# Sequence Changes at the Interface Between a Nanobody and a DUF1902 Domain-Containing Protein

The target was a DUF1902 domain-containing protein from Sphingomonadales, and the binder was a nanobody. All structures were modelled, and whether each change strengthened or weakened binding was likewise computed, not confirmed by measurement.

Target sequence: MKPEPILSVQVAVEWDDEAGVWVATSDDVPGLTAEHADFRALQGIVLELIPVLLVENDMLPDLHGQQQLPVHIAASALAKGKALVAA

Starting nanobody, numbered sequentially along the chain rather than by an antibody scheme: QVQLVESGGGSAQPGGSLRLSCAVSGSTDSIKIVGWFRQAPGKQRELVARIIALGDRTNYADSVKGRFTISRDNGWNTVYLQSNSLKPEDSAVYYCNVFALGSGILEFPIYWGQGTQVTVSS

A model of the two together, with the target as the first chain:
């Protein structure tokens, strides 16, 4: 049975405190990993990489009437800190 | 919005050549991939060639490698398929296809042309 075309791309973006960058990955797009300190620049990089990686993975929808491929980006940041107590 | 019009189809003898054109209008700076596909009667539509805007990377079906070349003009207003050494099995309706970045930046619209017939005599 032919797999259904990919219907959307979910991208997870997380802040990496150690490296000082946003990191993008996606379970929908094998090999998608990108990083950048500027979130808007990262979005641009991700949107440029998605078509290329879908072609490389033979996943690009092309035959069954799909009119668009939505991209959903969910970003999170975990801020970790210590309160210094001068006692 | 992107609109696509194919041209350049027609009849050829075996070993001949045709140059197919895909005229692209609208938001051409949104183009990410332009592809050529073909469909013969009773068969499924198949990829022929792609050109990817990032780096002008090209990708070809094994059946056309060395015979067909995809290219574009500087503005992405026309994408070409130079089809050389044509064989009867190349006979099909040829469609161009655009995978673009949408105006909302979080989607890739997919556009198809109406097709142009290529017929290679046996």
């Amino acid at each position: 049975m032919k797999p259904e075309p990919i219907l959307s791309v979910q991208v997870a973006v997380e802040w990496d405190d150690e490296a000082g960058v946003w990191v993008a990955t996606s379970d929908d797009v094998p090999g998608l990993t990108a990083e950048h300190a500027d979130f808007r620049a990262l979005q641009g990089i991700v949107l440029e990489l998605i078509p290329v990686l879908l072609v490389e993975n033979d996943m690009l929808p092309d035959l069954h009437g799909q009119q668009q491929l939505p991209v959903h980006i969910a970003a999170s940041a975990l801020a970790k800190g210590k309160a210094l107590v001068a006692a | 919005q992107v609109q696509l019009v194919e041209s350049g189809g027609g009849s050829a003898q075996p070993g001949g050549s045709l140059r197919l054109s895909c005229a692209v209008s609208g938001s051409t700076d949104s183009i990410k991939i332009v592809g050529w596909f073909r469909q013969a009667p009773g068969k499924q539509r198949e990829l022929v060639a792609r050109i990817i805007a990032l780096g002008d990377r090209t990708n070809y079906a094994d059946s056309v490698k060395g015979r067909f070349t995809i290219s574009r003009d500087n503005g992405w207003n026309t994408v070409y398929l130079q089809s050389n050494s044509l064989k009867p099995e190349d006979s099909a309706v040829y469609y161009c296809n655009v995978f673009a970045l949408g105006s909302g930046i979080l989607e890739f619209p997919i556009y198809w042309g109406q097709g142009t017939q290529v017929t290679v005599s046996s």

## CDR1 and the Outer Part of CDR2

The first round combined two CDR1 mutations, Lys32Tyr and Ile33Phe. In the parent sequence, Lys32 formed a salt bridge with target Glu48 and lay against Pro51, while Ile33 packed against Pro51, Val55 and Leu60. Carrying both mutations, the binder was predicted to attach to the target far less firmly, and the parent sequence was kept. The model gave no reliable placement for either new side chain. Tyrosine cannot replace lysine's positive charge opposite Glu48, which may have contributed, but the pair left the two effects unseparated.

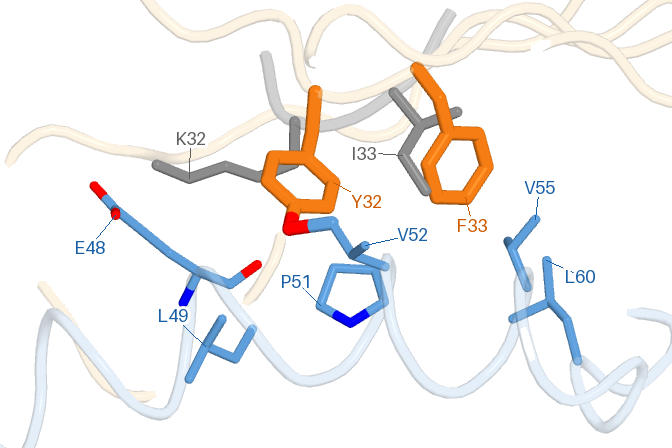
Close-up of Lys32Tyr and Ile33Phe, with the old side chains in gray, the new ones in orange and target residues, including Glu48, Pro51 and Val55, in blue. These views use one predicted model apiece and draw its polar contacts as dashes; the discussion ignores those that don't recur across predictions.

The second round paired Arg57Lys with Asn59Leu in CDR2. Arg57 formed a salt bridge with target Glu56, whereas Asn59 made only slight contact with Val55. The double variant was annotated computationally as affinity-preserving, and it was not carried forward. Lys57 retained the salt bridge, and Leu59 packed more fully against Val55. The conserved positive charge probably explains why the first change was tolerated; the added hydrophobic contact brought no evident benefit.

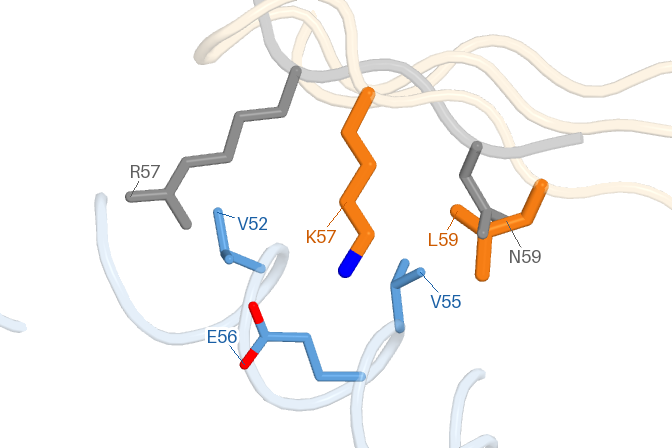
Close-up of Arg57Lys and Asn59Leu near target residues Val52, Val55 and Glu56.

## The Core and Far End of CDR3

The third round introduced Phe108Leu. Phe108 sat at the centre of the CDR3 contact, against target Leu47, Ile50, Pro51, Leu69 and Val71, and its backbone hydrogen-bonded to that of Leu69. From what the model said, the mutation likely diminished binding by a large margin, so the parent sequence stood. No dependable arrangement was obtained for Leu108. A plausible reason is that leucine, being smaller and lacking an aromatic ring, filled this hydrophobic site poorly.

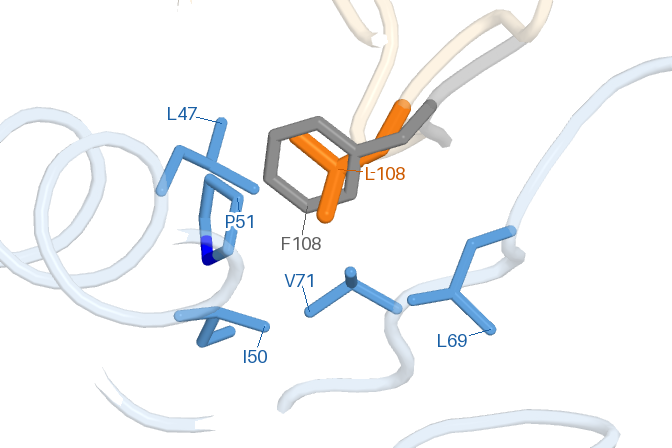
Close-up of Phe108Leu among target residues Leu47, Ile50, Pro51, Leu69 and Val71.

The fourth round placed histidine at position 110, near the end of CDR3. Ile110 had packed along target Gln66, Gln67 and Gln68, with a backbone-to-backbone hydrogen bond to Gln67. Carrying Ile110His, the binder was probably weaker than the parent sequence, which was retained. The backbone bond survived, but the side chain now touched Leu63 instead of the glutamines. Histidine's greater polarity may have suited this contact less well.

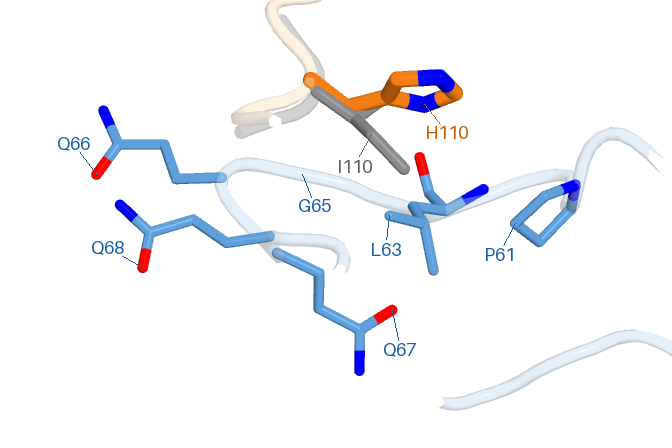
Close-up of Ile110His beside target residues Leu63, Gln66, Gln67 and Gln68.

The fifth round joined Phe108Leu to Ile110Val, altering the central aromatic residue and the neighbour of the glutamines together. Modelling suggested that, upon these mutations, the binder lost much of its affinity for the target, and neither was adopted. Neither residue could be placed with confidence. Phe108Leu alone had already been predicted to be severely damaging, so the loss may stem largely from that change; the effect of valine remained unresolved.

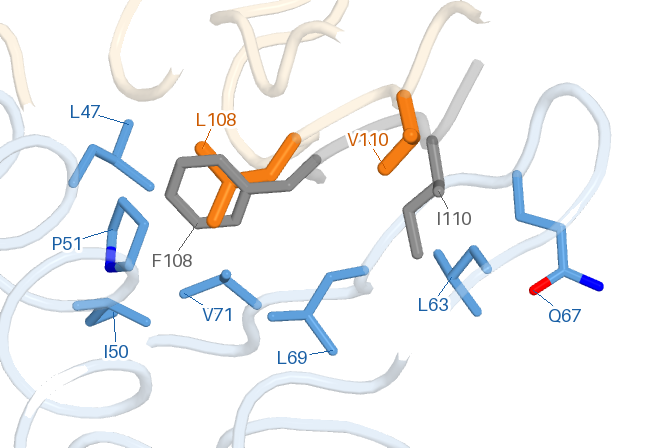
Close-up of Phe108Leu and Ile110Val, with target residues including Leu47, Pro51, Gln67 and Leu69.

The sixth round tested Ile110Arg, again replacing the side chain that lay along Gln66, Gln67 and Gln68. With this mutation, the binder was predicted to bind the target much worse, and the parent sequence was unchanged. The model offered no trustworthy position for Arg110. Replacing a hydrophobic side chain with a long, charged one was probably unfavourable here.

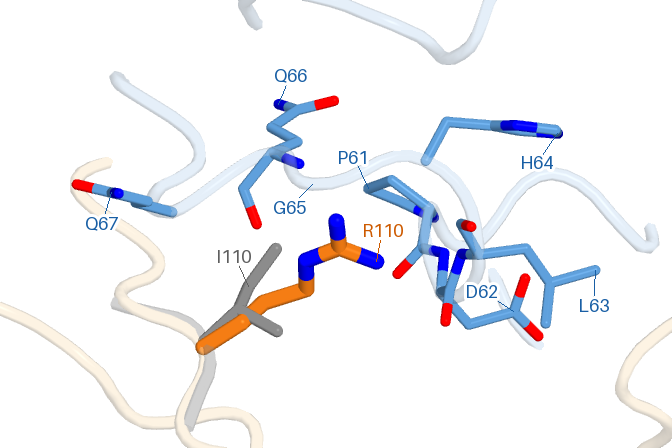
Close-up of Ile110Arg, laid onto the earlier design's pose, near target residues Leu63, Gln66 and Gln67.

## Contacts with the Helical Face

The seventh round combined Arg50Asp in CDR2 with Phe99Arg in CDR3. Arg50 packed against target Val55, and Phe99 against Pro51, Leu60 and Leu69. Carrying both mutations, the binder was expected to attach far less firmly, and it was set aside. Neither new residue had a credible modelled position. Arginine may have been poorly suited to the hydrophobic surroundings of Phe99, although the contribution of Asp50 could not be separated.

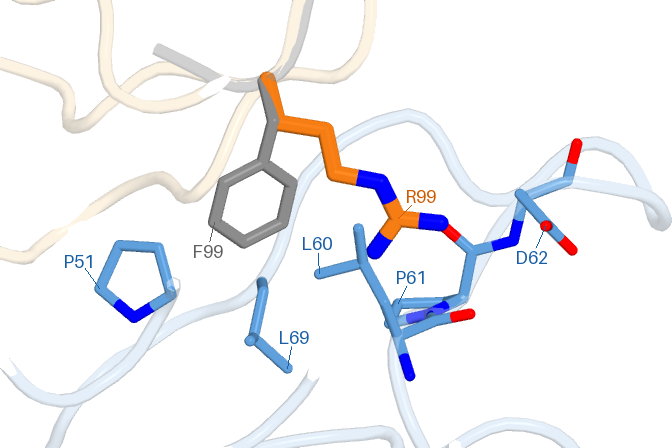
Close-up of Phe99Arg, laid onto the earlier design's pose, near target residues Pro51, Leu60 and Leu69.

The eighth round made Lys32Tyr alone, removing the lysine that bridged to Glu48 and rested on Pro51. The variant was annotated by the model as strongly affinity-lowering, and the parent sequence remained in place. Tyr32 had no well-defined contacts. This round isolated the mutation from Ile33Phe and showed that it was sufficient for a large predicted loss, consistent with a need for positive charge opposite Glu48.

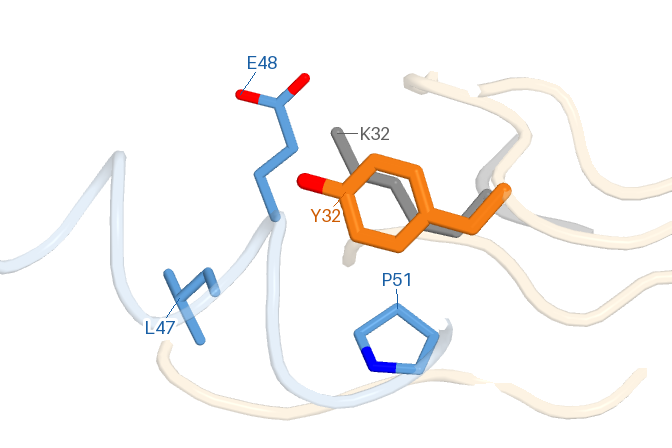
Close-up of Lys32Tyr near target residues Leu47, Glu48 and Pro51.

The ninth round exchanged one aliphatic side chain for another, Ile52Leu, in CDR2. Ile52 had packed against target Val55. From what the model said, the mutation likely enhanced binding, and Leu52 was carried into a new parent sequence. Leu52 reached both Val52 and Val55, while Arg50 lost its packing on Val55. The broader hydrophobic contact may account for the gain.

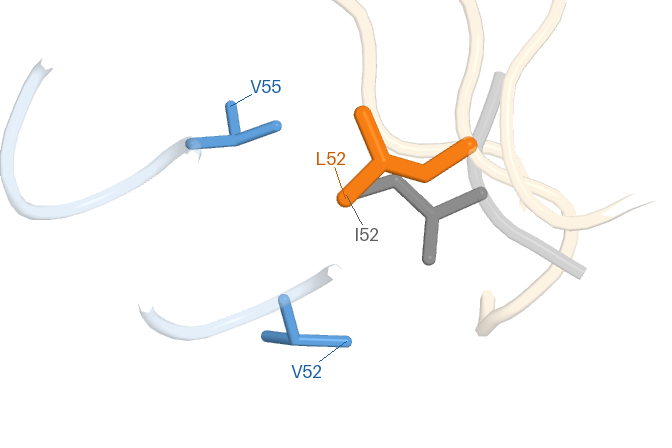
Close-up of Ile52Leu with target residues Val52 and Val55.

## The CDR3 Core and Its Flanks

The tenth round changed two aromatic residues, Phe99Leu and Phe108Tyr. Phe99 packed against target Pro51, Leu60 and Leu69; Phe108 occupied the central site between Leu47 and Val71. Carrying both, the binder was probably no different in strength from the parent sequence, which was kept. Leu99 retained only Pro51. Tyr108 preserved the packing and backbone pairing of Phe108, and its side chain added a hydrogen bond to the backbone of Leu47. Contacts from binder residues Lys32, Ile33 and Phe37 were also reduced, so gains and losses may have offset one another.

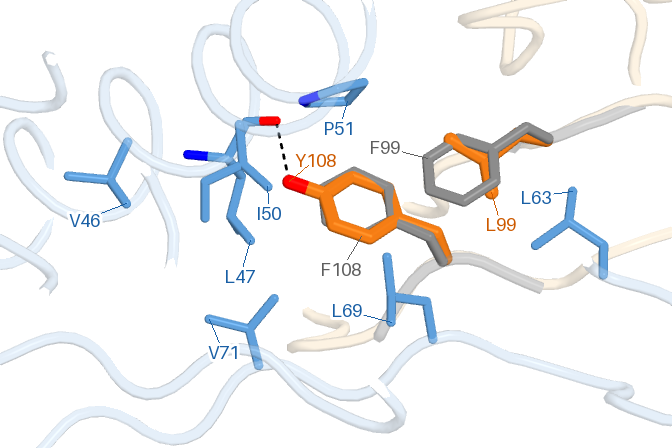
Close-up of Phe108Tyr and Phe99Leu, with target residues including Leu47, Pro51, Leu69 and Val71.

The eleventh round paired Phe108Tyr with Ile110Arg. In this parent, Ile110 touched target Leu63 as well as the three glutamines. Modelling suggested that, upon these mutations, the binder lost a great deal of affinity, and both were dropped. No firm placement emerged for either residue. Arg110 had been predicted to be highly unfavourable alone in the earlier background, which makes it the likelier source of the loss.

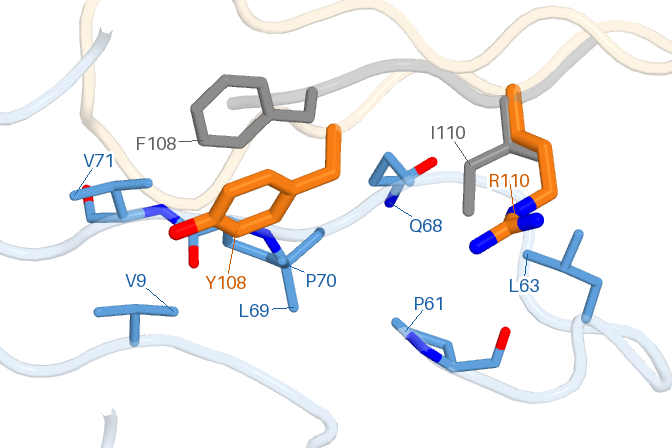
Close-up of Phe108Tyr and Ile110Arg, laid onto the earlier design's pose, with target residues including Leu63, Gln68, Leu69 and Val71.

The twelfth round combined Arg57Ile with Ile110Arg, thereby replacing the partner of target Glu56 and the residue beside Leu63 and the glutamines. With these mutations made, the binder was predicted to bind much worse, and the parent sequence was retained. The new side chains lacked a dependable pose. Isoleucine cannot form the salt bridge with Glu56, but because Arg110 was also present, the cost of that change could not be judged.

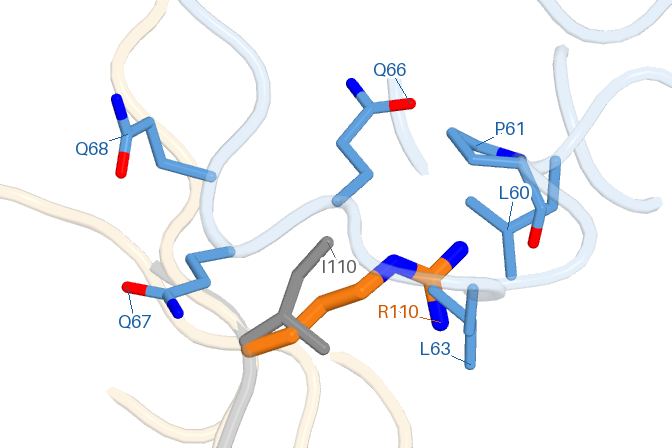
Close-up of Ile110Arg, laid onto the earlier design's pose, near target residues Leu63, Gln66, Gln67 and Gln68.

The thirteenth round made the conservative change Ile110Leu, at the site contacting Leu63 and the glutamines. Carrying it, the binder was predicted to attach less firmly, and it was not taken forward. Leu110 kept the backbone bond to Gln67 and the contact with Leu63 but lost its packing on the glutamines. Since leucine is similar in size and polarity to isoleucine, the altered branching of the side chain may have mattered.

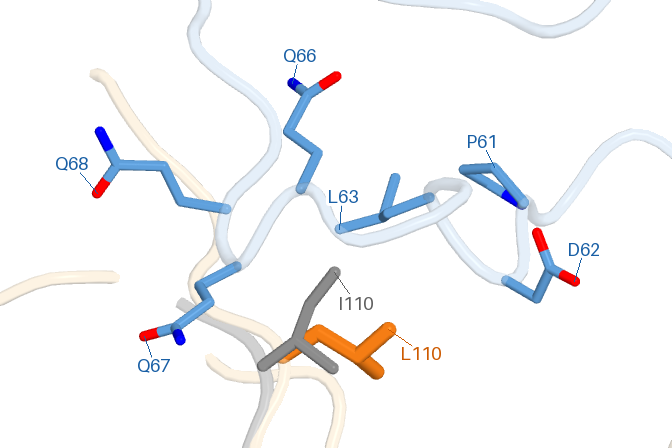
Close-up of Ile110Leu near target residues Leu63, Gln66, Gln67 and Gln68.

The fourteenth round combined Leu101Tyr with Leu106Ile. Leu101 packed against target Leu47; Leu106 packed against Leu47, Val71 and Ile73 and paired through its backbone with Val71. The variant was annotated computationally as strongly affinity-lowering, leaving the parent sequence in place. Neither replacement could be positioned reliably, and the contacts do not show which was responsible. The bulkier, more polar tyrosine may have been difficult to accommodate.

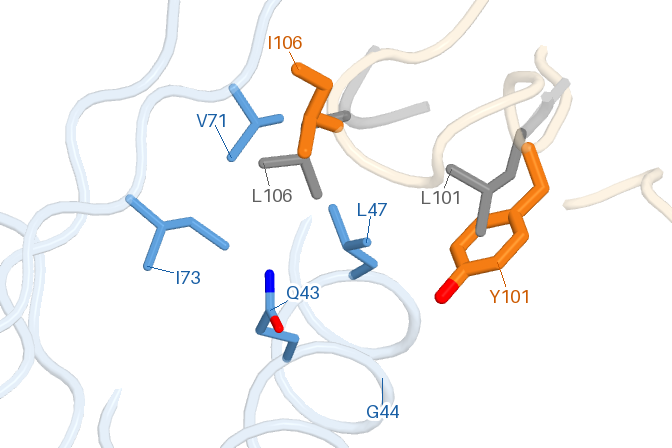
Close-up of Leu106Ile and Leu101Tyr near target residues Leu47, Val71 and Ile73.

The fifteenth round joined Leu106Met to Ile110Leu, affecting the contacts with Val71 and Ile73 and those with Leu63 and the glutamines. From what the model said, the pair likely diminished binding, and it was rejected. Met106 preserved all the contacts of Leu106, whereas Leu110 again lost the glutamines. The loss resembled that predicted for Ile110Leu alone, so Met106 was probably not its main source.

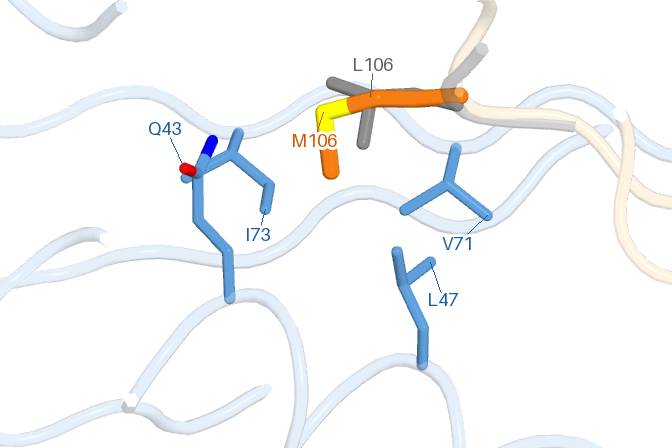
Close-up of Leu106Met near target residues Gln43, Leu47, Val71 and Ile73.

## CDR2 and the End of CDR3

The sixteenth round paired Leu54Phe in CDR2 with Pro109Ser in CDR3. Leu54 packed against target Val52, and Pro109 had only marginal contact with Gln67 and Gln68. Carrying both mutations, the binder was probably stronger than the parent sequence, and both were carried forward. Phe54 still packed on Val52, Ser109 remained marginal, and Arg50 lost a contact with Leu60. These contacts do not explain the improvement or indicate which mutation produced it.

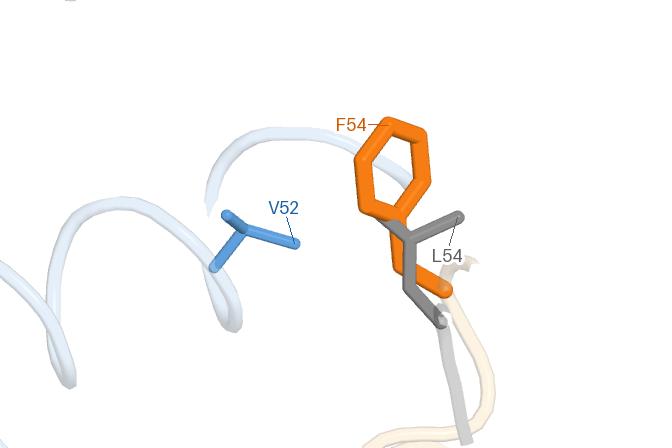
Close-up of Leu54Phe beside target residue Val52.

The seventeenth round combined Asn59His with Ile110Phe. Asn59 barely reached target Val55, while Ile110 contacted Leu63 and the glutamines. Modelling suggested that, upon these mutations, the binder gained affinity for the target, and both entered the parent sequence. His59 packed on Val55. Phe110 kept its backbone bond to Gln67 and packed against Leu60, Pro61, Asp62 and Gln67. Elsewhere, binder residues Phe37, Arg45 and Arg50 gained contacts, while Trp112 lost a hydrogen bond to the backbone of Leu63. The larger aromatic surface of Phe110 may have helped, but the share due to His59 is unknown.

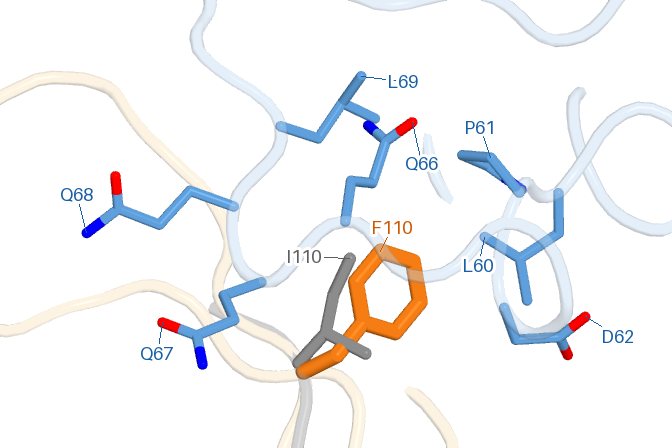
Close-up of Ile110Phe with target residues including Leu60, Pro61, Asp62 and Gln67.

This last parent sequence was the best design overall. It carried Ile52Leu, Leu54Phe, Asn59His, Pro109Ser and Ile110Phe, and was predicted to bind far better than the starting nanobody.

Final nanobody sequence: QVQLVESGGGSAQPGGSLRLSCAVSGSTDSIKIVGWFRQAPGKQRELVARILAFGDRTHYADSVKGRFTISRDNGWNTVYLQSNSLKPEDSAVYYCNVFALGSGILEFSFYWGQGTQVTVSS

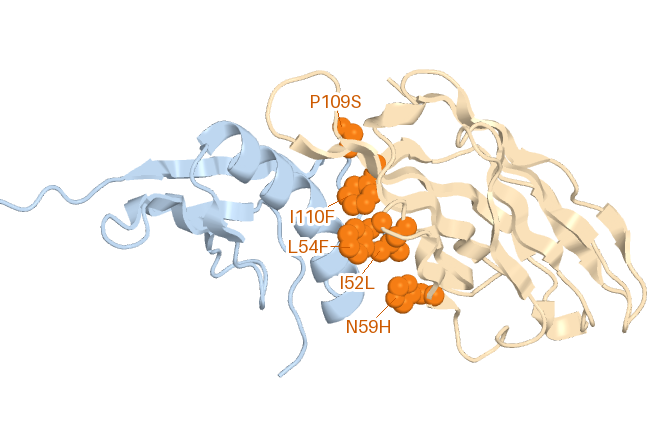
The whole final complex, with the target in pale blue, the binder in pale orange and the side chains that differ from the start shown as orange spheres.

## What This Target Wants from a Binder

The predictions favored a hydrophobic CDR3 core flanked by positive charges. At position 108, an aromatic side chain facing target Leu47, Ile50, Pro51 and Val71 was preferred: leucine was strongly disfavored, whereas tyrosine was tolerated alongside Phe99Leu. Position 99 suited a hydrophobic residue; arginine there accompanied a large loss, though only in combination with Arg50Asp. Leucine served well at positions 101 and 106. Methionine at 106 preserved the contacts, while the cost of changing 101 was never isolated.

Position 110 was especially sensitive. Arginine was to be avoided, and histidine and leucine were both weaker than isoleucine. Phenylalanine appeared in the best design, but its benefit was not separated from that of His59.

Around this core, the predictions favored lysine at position 32, opposite Glu48, and a positive charge at position 57, opposite Glu56. Tyrosine at 32 was clearly unfavorable; the evidence at 57 was weaker, since lysine was tolerated but isoleucine was tested only beside a damaging mutation. Leucine at position 52 was the best-supported CDR2 improvement, reaching Val52 and Val55. Phenylalanine at 54 and histidine at 59 were also compatible with stronger predicted binding, although each arrived with a second mutation and cannot be credited alone.